Engineer: The target is a LytTR family DNA-binding domain-containing protein from Bacteroides.

Target sequence: MDNLIFTSESVILYERKRIHALKYEEIICITTDRPYLVITTVESLQMFIQMSLSKVGELLPDYFCLCNQSTIINLTYAYLYEEHNGHFFVSLSAMLEPFEVSRRCKRNIKNKMLYINKNRGL

Starting binder: ETDAEKYFRLVDEGEAAGLLPRREAERHRRHARFLREDARESDFGRRILRHQVRFTERYLAALRRLAQ

Analyst: All structures here are computed, so every effect on binding is a prediction, not a measurement.

Engineer: What does F34→L/F44→E do, in the binder's second and third helices?

Analyst: Predicted binding stays about the same, so the starting design remains the baseline. L34 keeps the phenylalanine's contact with target R18 but loses E15. F44 lies against target Y36 and F48, whereas E44 touches just Y36 and hydrogen-bonds to it. That bond and a new salt bridge from binder D38 to target R18 may offset the lost packing.

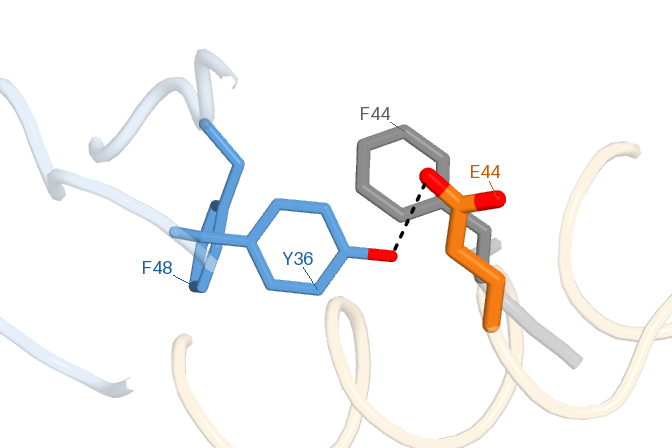
F44→E beside target Y36 and F48, with the old side chain gray, the new one orange and target residues blue. These views use one predicted model apiece and draw its polar contacts as dashes; the text follows the consensus of the predictions, so the two can differ.

Engineer: And H28→L, in helix 2?

Analyst: The variant is predicted to bind far more weakly. H28 hydrogen-bonds to the backbone of target E43 and rests against S44 and L45. Leucine's side chain cannot make that bond, a likely cause, though the variant has no reliable pose to inspect.

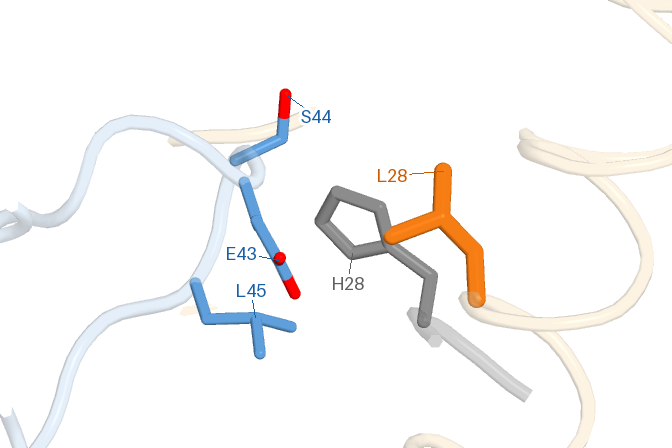
H28→L with target E43, S44 and L45.

Engineer: What about H31→Q, a turn further along?

Analyst: The modelled interaction gets weaker. H31 touches target L45 and hydrogen-bonds to R18 and the Q46 backbone. Glutamine's placement is uncertain; it can form hydrogen bonds too, but perhaps not with the geometry and packing of the ring.

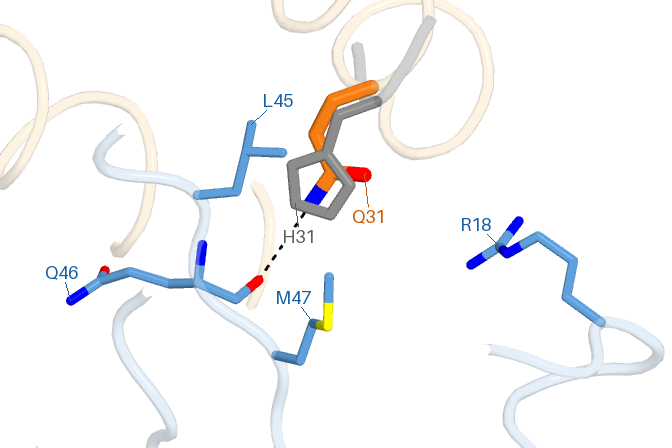
H31→Q among target R18, L45, Q46 and M47.

Engineer: How does L66→Y fare, near the end of helix 3?

Analyst: The predicted effect is neutral. Either side chain leans on target L96, so the larger ring seems to add little. A salt bridge appears between binder D38 and target R16, but the baseline stays.

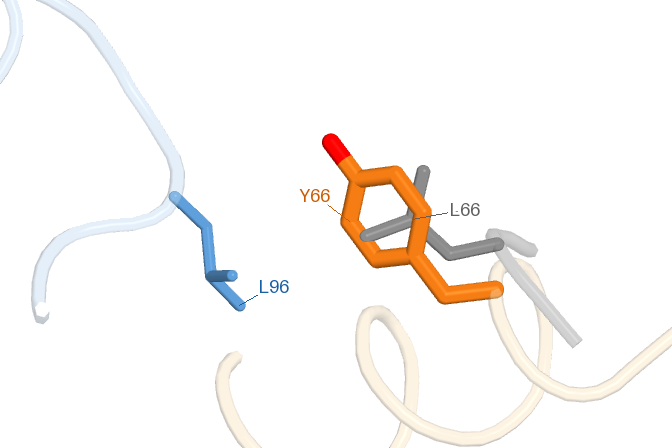
L66→Y next to target L96.

Engineer: Take R27→T/A62→I, one replacement in each of those helices.

Analyst: The pair leaves predicted binding essentially unchanged. T27 gives up arginine's salt bridge to target E43, still touches that residue and adds L45. I62 extends alanine's contact with target L96 to E97. Extra packing may balance the lost charge pair.

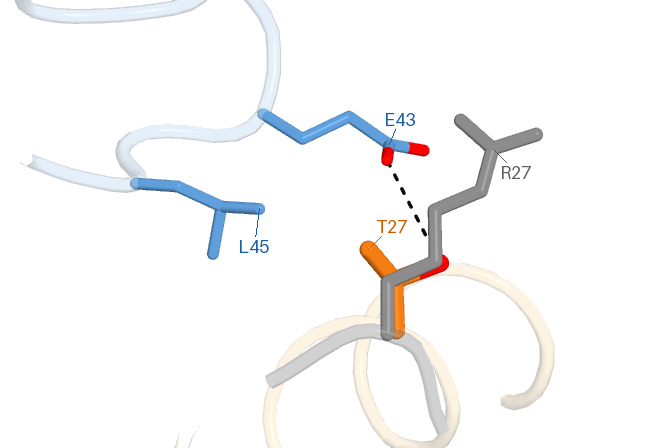
R27→T with target E43 and L45.

Engineer: What happens with F44→W?

Analyst: The modelled interaction holds level. Tryptophan covers target Y36 and F48 just as phenylalanine does, suggesting that more aromatic surface brings no benefit. Elsewhere, binder D38 pairs with target R18 but also approaches the like-charged E15.

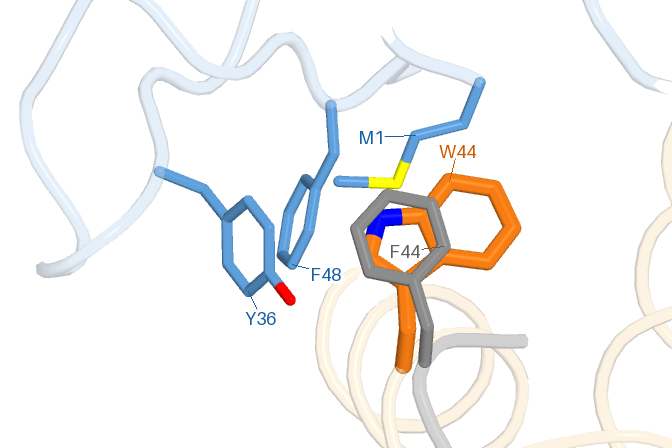
F44→W near target M1, Y36 and F48.

Engineer: And D38→L, in helix 2?

Analyst: Its predicted effect is negative. D38 only grazes target R16 in the baseline, and the variant cannot be placed reliably, so the contacts do not explain this. Possibly an acid suits the nearby target arginines better than a hydrocarbon does.

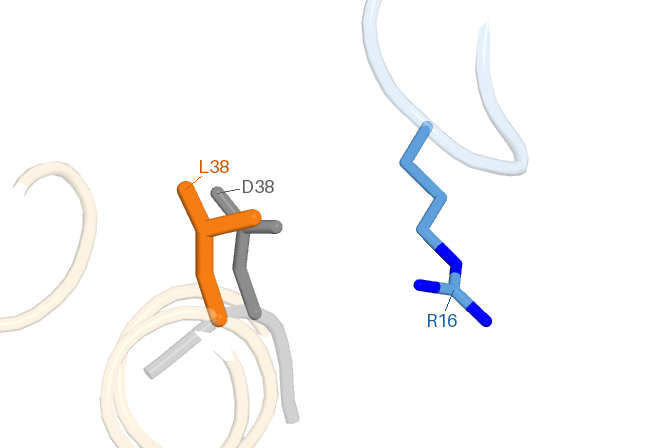
D38→L beside target R16.

Engineer: What comes of H51→Q/L66→F, both in helix 3?

Analyst: This variant is predicted to bind more weakly, and its pose is uncertain. H51 nestles against target D33, V38 and F48 and hydrogen-bonds to Q46, while L66 touches target L96. Since position 66 tolerates tyrosine, suspicion falls on glutamine packing poorly at 51, but neither replacement is isolated.

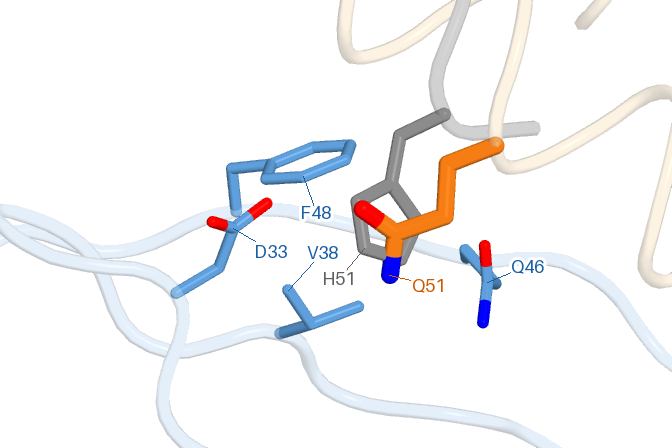
H51→Q among target D33, V38, Q46 and F48.

Engineer: How about the charge reversals E37→R/R47→E?

Analyst: The modelled interaction gets much weaker. In the baseline, binder E37 forms a salt bridge with target K17. Binder R47 forms one with target D33, bonds to the R34 backbone and touches Y36. No dependable pose emerges, but both reversals would put like charges together, and either could be responsible.

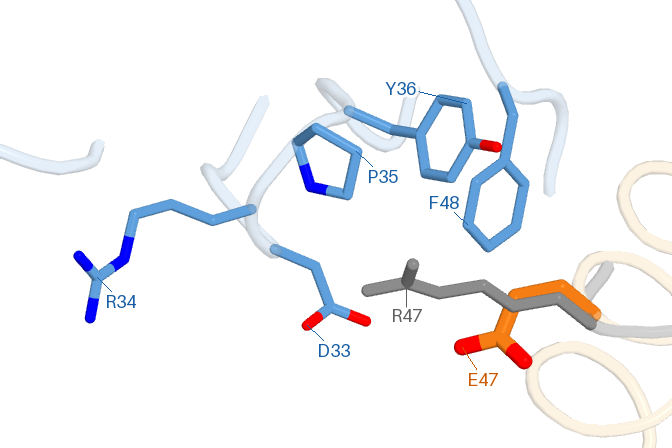
R47→E with target D33, R34, P35, Y36 and F48.

Engineer: What does F44→L give?

Analyst: It is predicted to bind more tightly and becomes the baseline. Leucine keeps the contact with target Y36 and loses F48, while binder D38 gains a salt bridge to target R16. That bridge also appears with the neutral L66→Y, so the contacts hardly explain the gain. Position 44 apparently needs no aromatic ring.

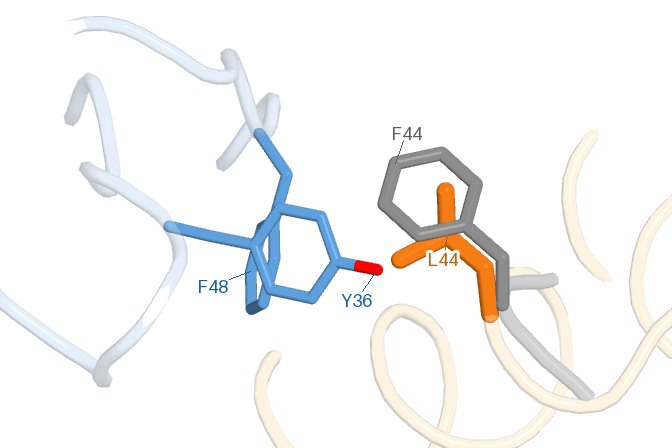
F44→L beside target Y36 and F48.

Engineer: On that baseline, what about H31→Y/H51→L?

Analyst: The predicted effect is strongly negative, with no trustworthy pose. Both histidines hydrogen-bond to target Q46, H31 to its backbone. Tyrosine may be too large for the place H31 occupies against target L45, and leucine cannot replace the bond from H51. Their shares of the loss cannot be separated.

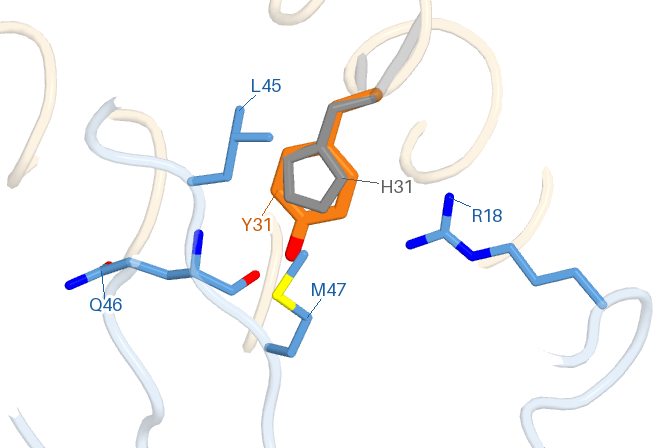
H31→Y, overlaid on the baseline pose, with target R18, L45, Q46 and M47.

Engineer: And E41→Y/Q52→Y?

Analyst: Predicted binding is far weaker. Binder E41, in helix 2, only brushes target R16 here. Q52, in helix 3, hydrogen-bonds to the backbone of target S44 and Q46 and lies against L45. The variant's arrangement is unresolved, but a bulky ring probably cannot reproduce the amide's fit along that strand.

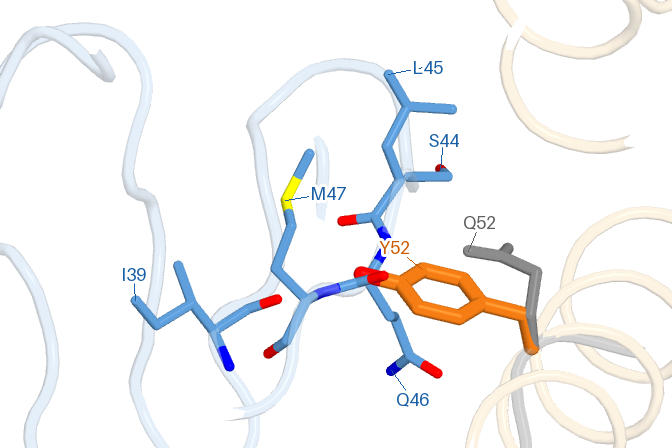
Q52→Y, overlaid on the baseline pose, with target I39 and S44 through M47.

Engineer: Where does R27→Y/R47→Q land?

Analyst: Far below the baseline in predicted binding, and without a clear pose. The replacements remove the charges that pair binder R27 with target E43 and binder R47 with target D33. The earlier T27 variant tolerates losing its E43 bridge, which points toward R47, although tyrosine could bring problems of its own.

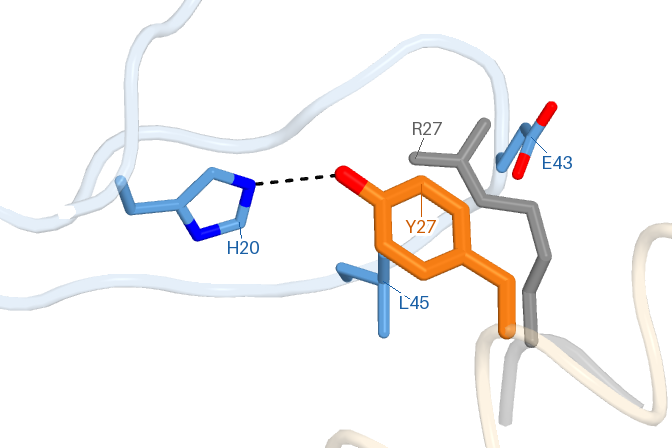
R27→Y near target H20, E43 and L45.

Engineer: What is the effect of E37→G/Q52→T?

Analyst: The modelled interaction weakens greatly, leaving the geometry in doubt. E37 has no lasting target contact in this baseline, but glycine could destabilize helix 2. Threonine is probably too short to reach the backbone of target S44 and Q46 as Q52 does. Both may contribute.

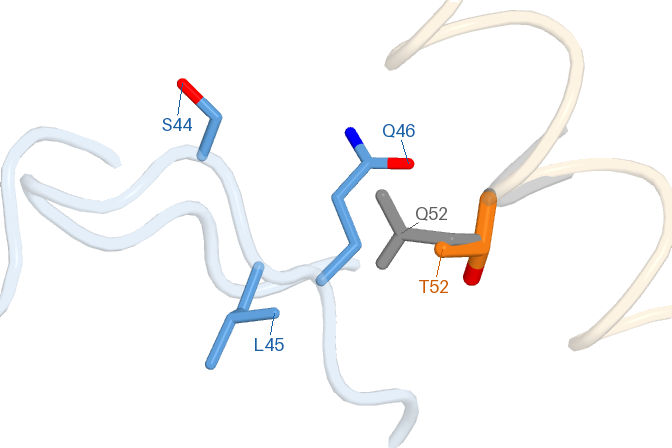
Q52→T beside target S44, L45 and Q46.

Engineer: How does D38→E/L44→M compare?

Analyst: There is no appreciable predicted change, so D38 and L44 stay. Glutamate preserves the salt bridge to target R16, and methionine preserves the packing against target Y36. Each keeps the chemistry of the residue it replaces, which may explain the tolerance.

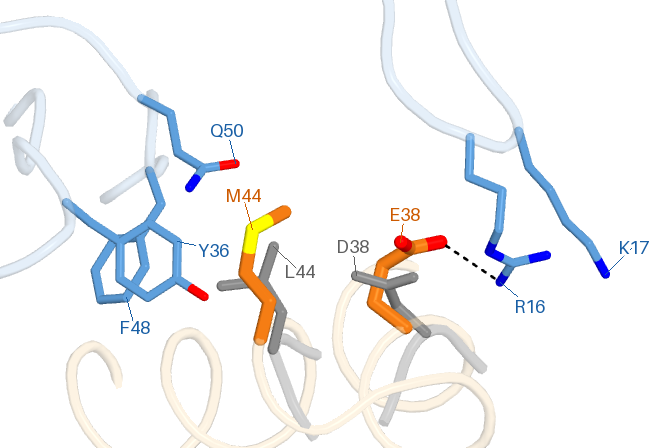
D38→E and L44→M with target R16, K17, Y36, F48 and Q50.

Engineer: What about L44→K/Y59→V, both in helix 3?

Analyst: This variant is predicted to bind far more tightly and becomes the baseline. Lysine still lies against target Y36 and adds a salt bridge to D2, plausibly using its hydrocarbon stem for one and its charged tip for the other. V59 retains tyrosine's contact with target S44 but loses L96. Meanwhile, binder D38 switches from target R16 to R18, and binder F34 from target E15 to H20. Neither replacement can take the credit alone.

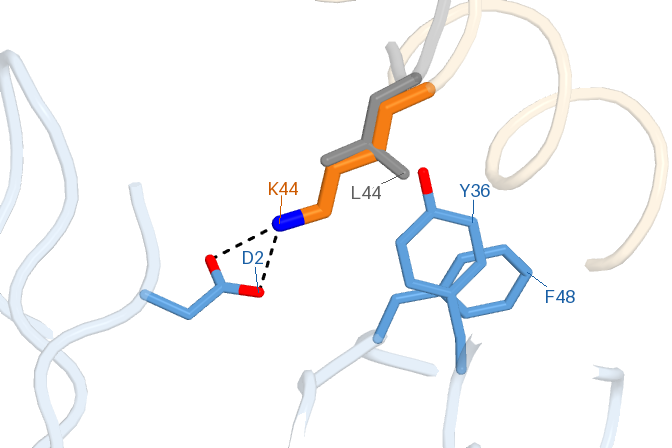
L44→K with target D2, Y36 and F48.

Engineer: And E24→V, in helix 2?

Analyst: The predicted effect is neutral, and E24 stays. Valine keeps touching target E43 while removing the closeness of like charges. That repulsion apparently costs little.

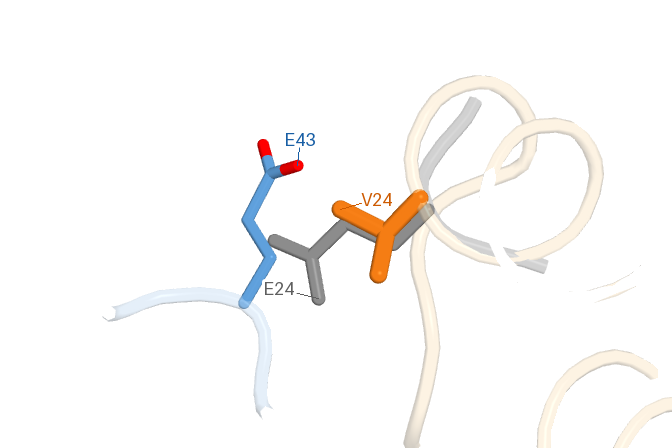
E24→V next to target E43.

Engineer: What does F34→Q do?

Analyst: Modelled binding is about the same, so the baseline holds. F34 rests on target R18 and H20, and glutamine keeps only R18. The ring and its H20 contact seem dispensable.

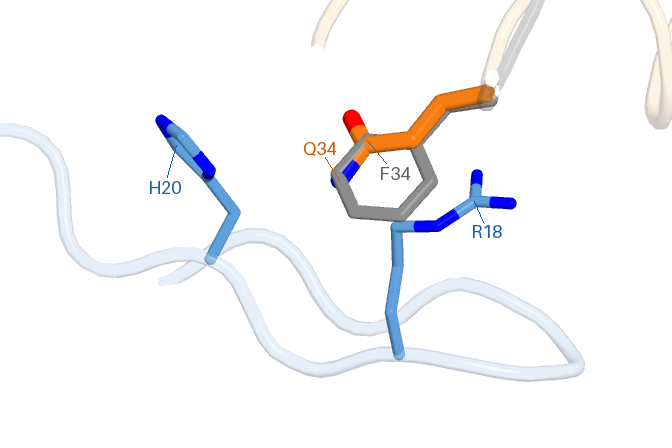
F34→Q beside target R18 and H20.

Engineer: And F34→N/H51→I?

Analyst: The modelled interaction gets stronger, and both replacements are kept. N34 touches target R18 and lets go of H20. I51 stays against target D33 and F48 but loses V38 and the hydrogen bond to Q46. Binder K44 now reaches target F48, and binder I48 reaches target Q46. A branched hydrophobe at 51 may help its neighbours settle, though its effect is not separated from that of N34. The histidine's bond appears optional, so the earlier loss with H31→Y/H51→L may owe more to position 31.

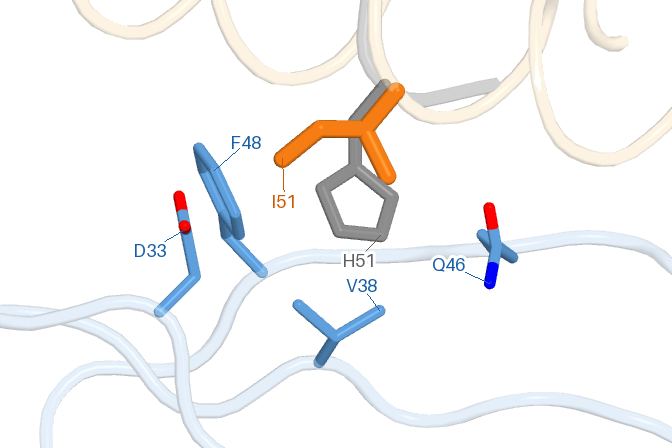
H51→I among target D33, V38, Q46 and F48.

Engineer: Which design is best overall?

Analyst: That last variant, which carries F34→N/F44→K/H51→I/Y59→V relative to the start. It is predicted to bind far more tightly than the starting design, with a confidently modelled interface.

Final binder: ETDAEKYFRLVDEGEAAGLLPRREAERHRRHARNLREDARESDKGRRILRIQVRFTERVLAALRRLAQ

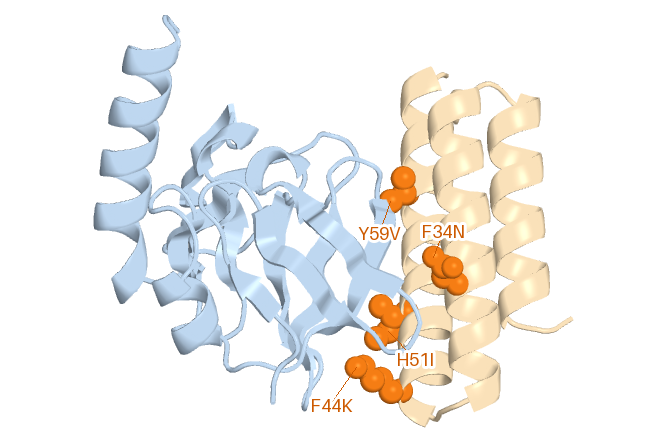
The whole final complex, with the target pale blue, the binder pale orange and side chains that differ from the start as orange spheres.

Engineer: So what does this target want from a binder?

Analyst: The predictions favor side chains that hydrogen-bond to the target backbone from E43 to Q46 while packing around L45: binder H28, H31 and Q52. They also favor matching charges around that core, with binder R47 facing target D33, and acids at binder 37, 38 and 41 facing target R16, K17 and R18. Of those charged positions, only 38 is replaced on its own.

Binder I48, I51 and F55 supply hydrophobic packing around target Q46 and F48. At binder 44, a flexible, nonaromatic chain against target Y36 is favored: leucine beats phenylalanine, and lysine does best when accompanied by V59, although its D2 salt bridge is absent from the final model. Binder positions 24, 34, 62 and 66 appear more forgiving.

The predictions argue against replacing H28, H31 or Q52, putting leucine at 38, or reversing the charges at 37 and 47 together. Larger rings at 44 or 66 bring no predicted gain.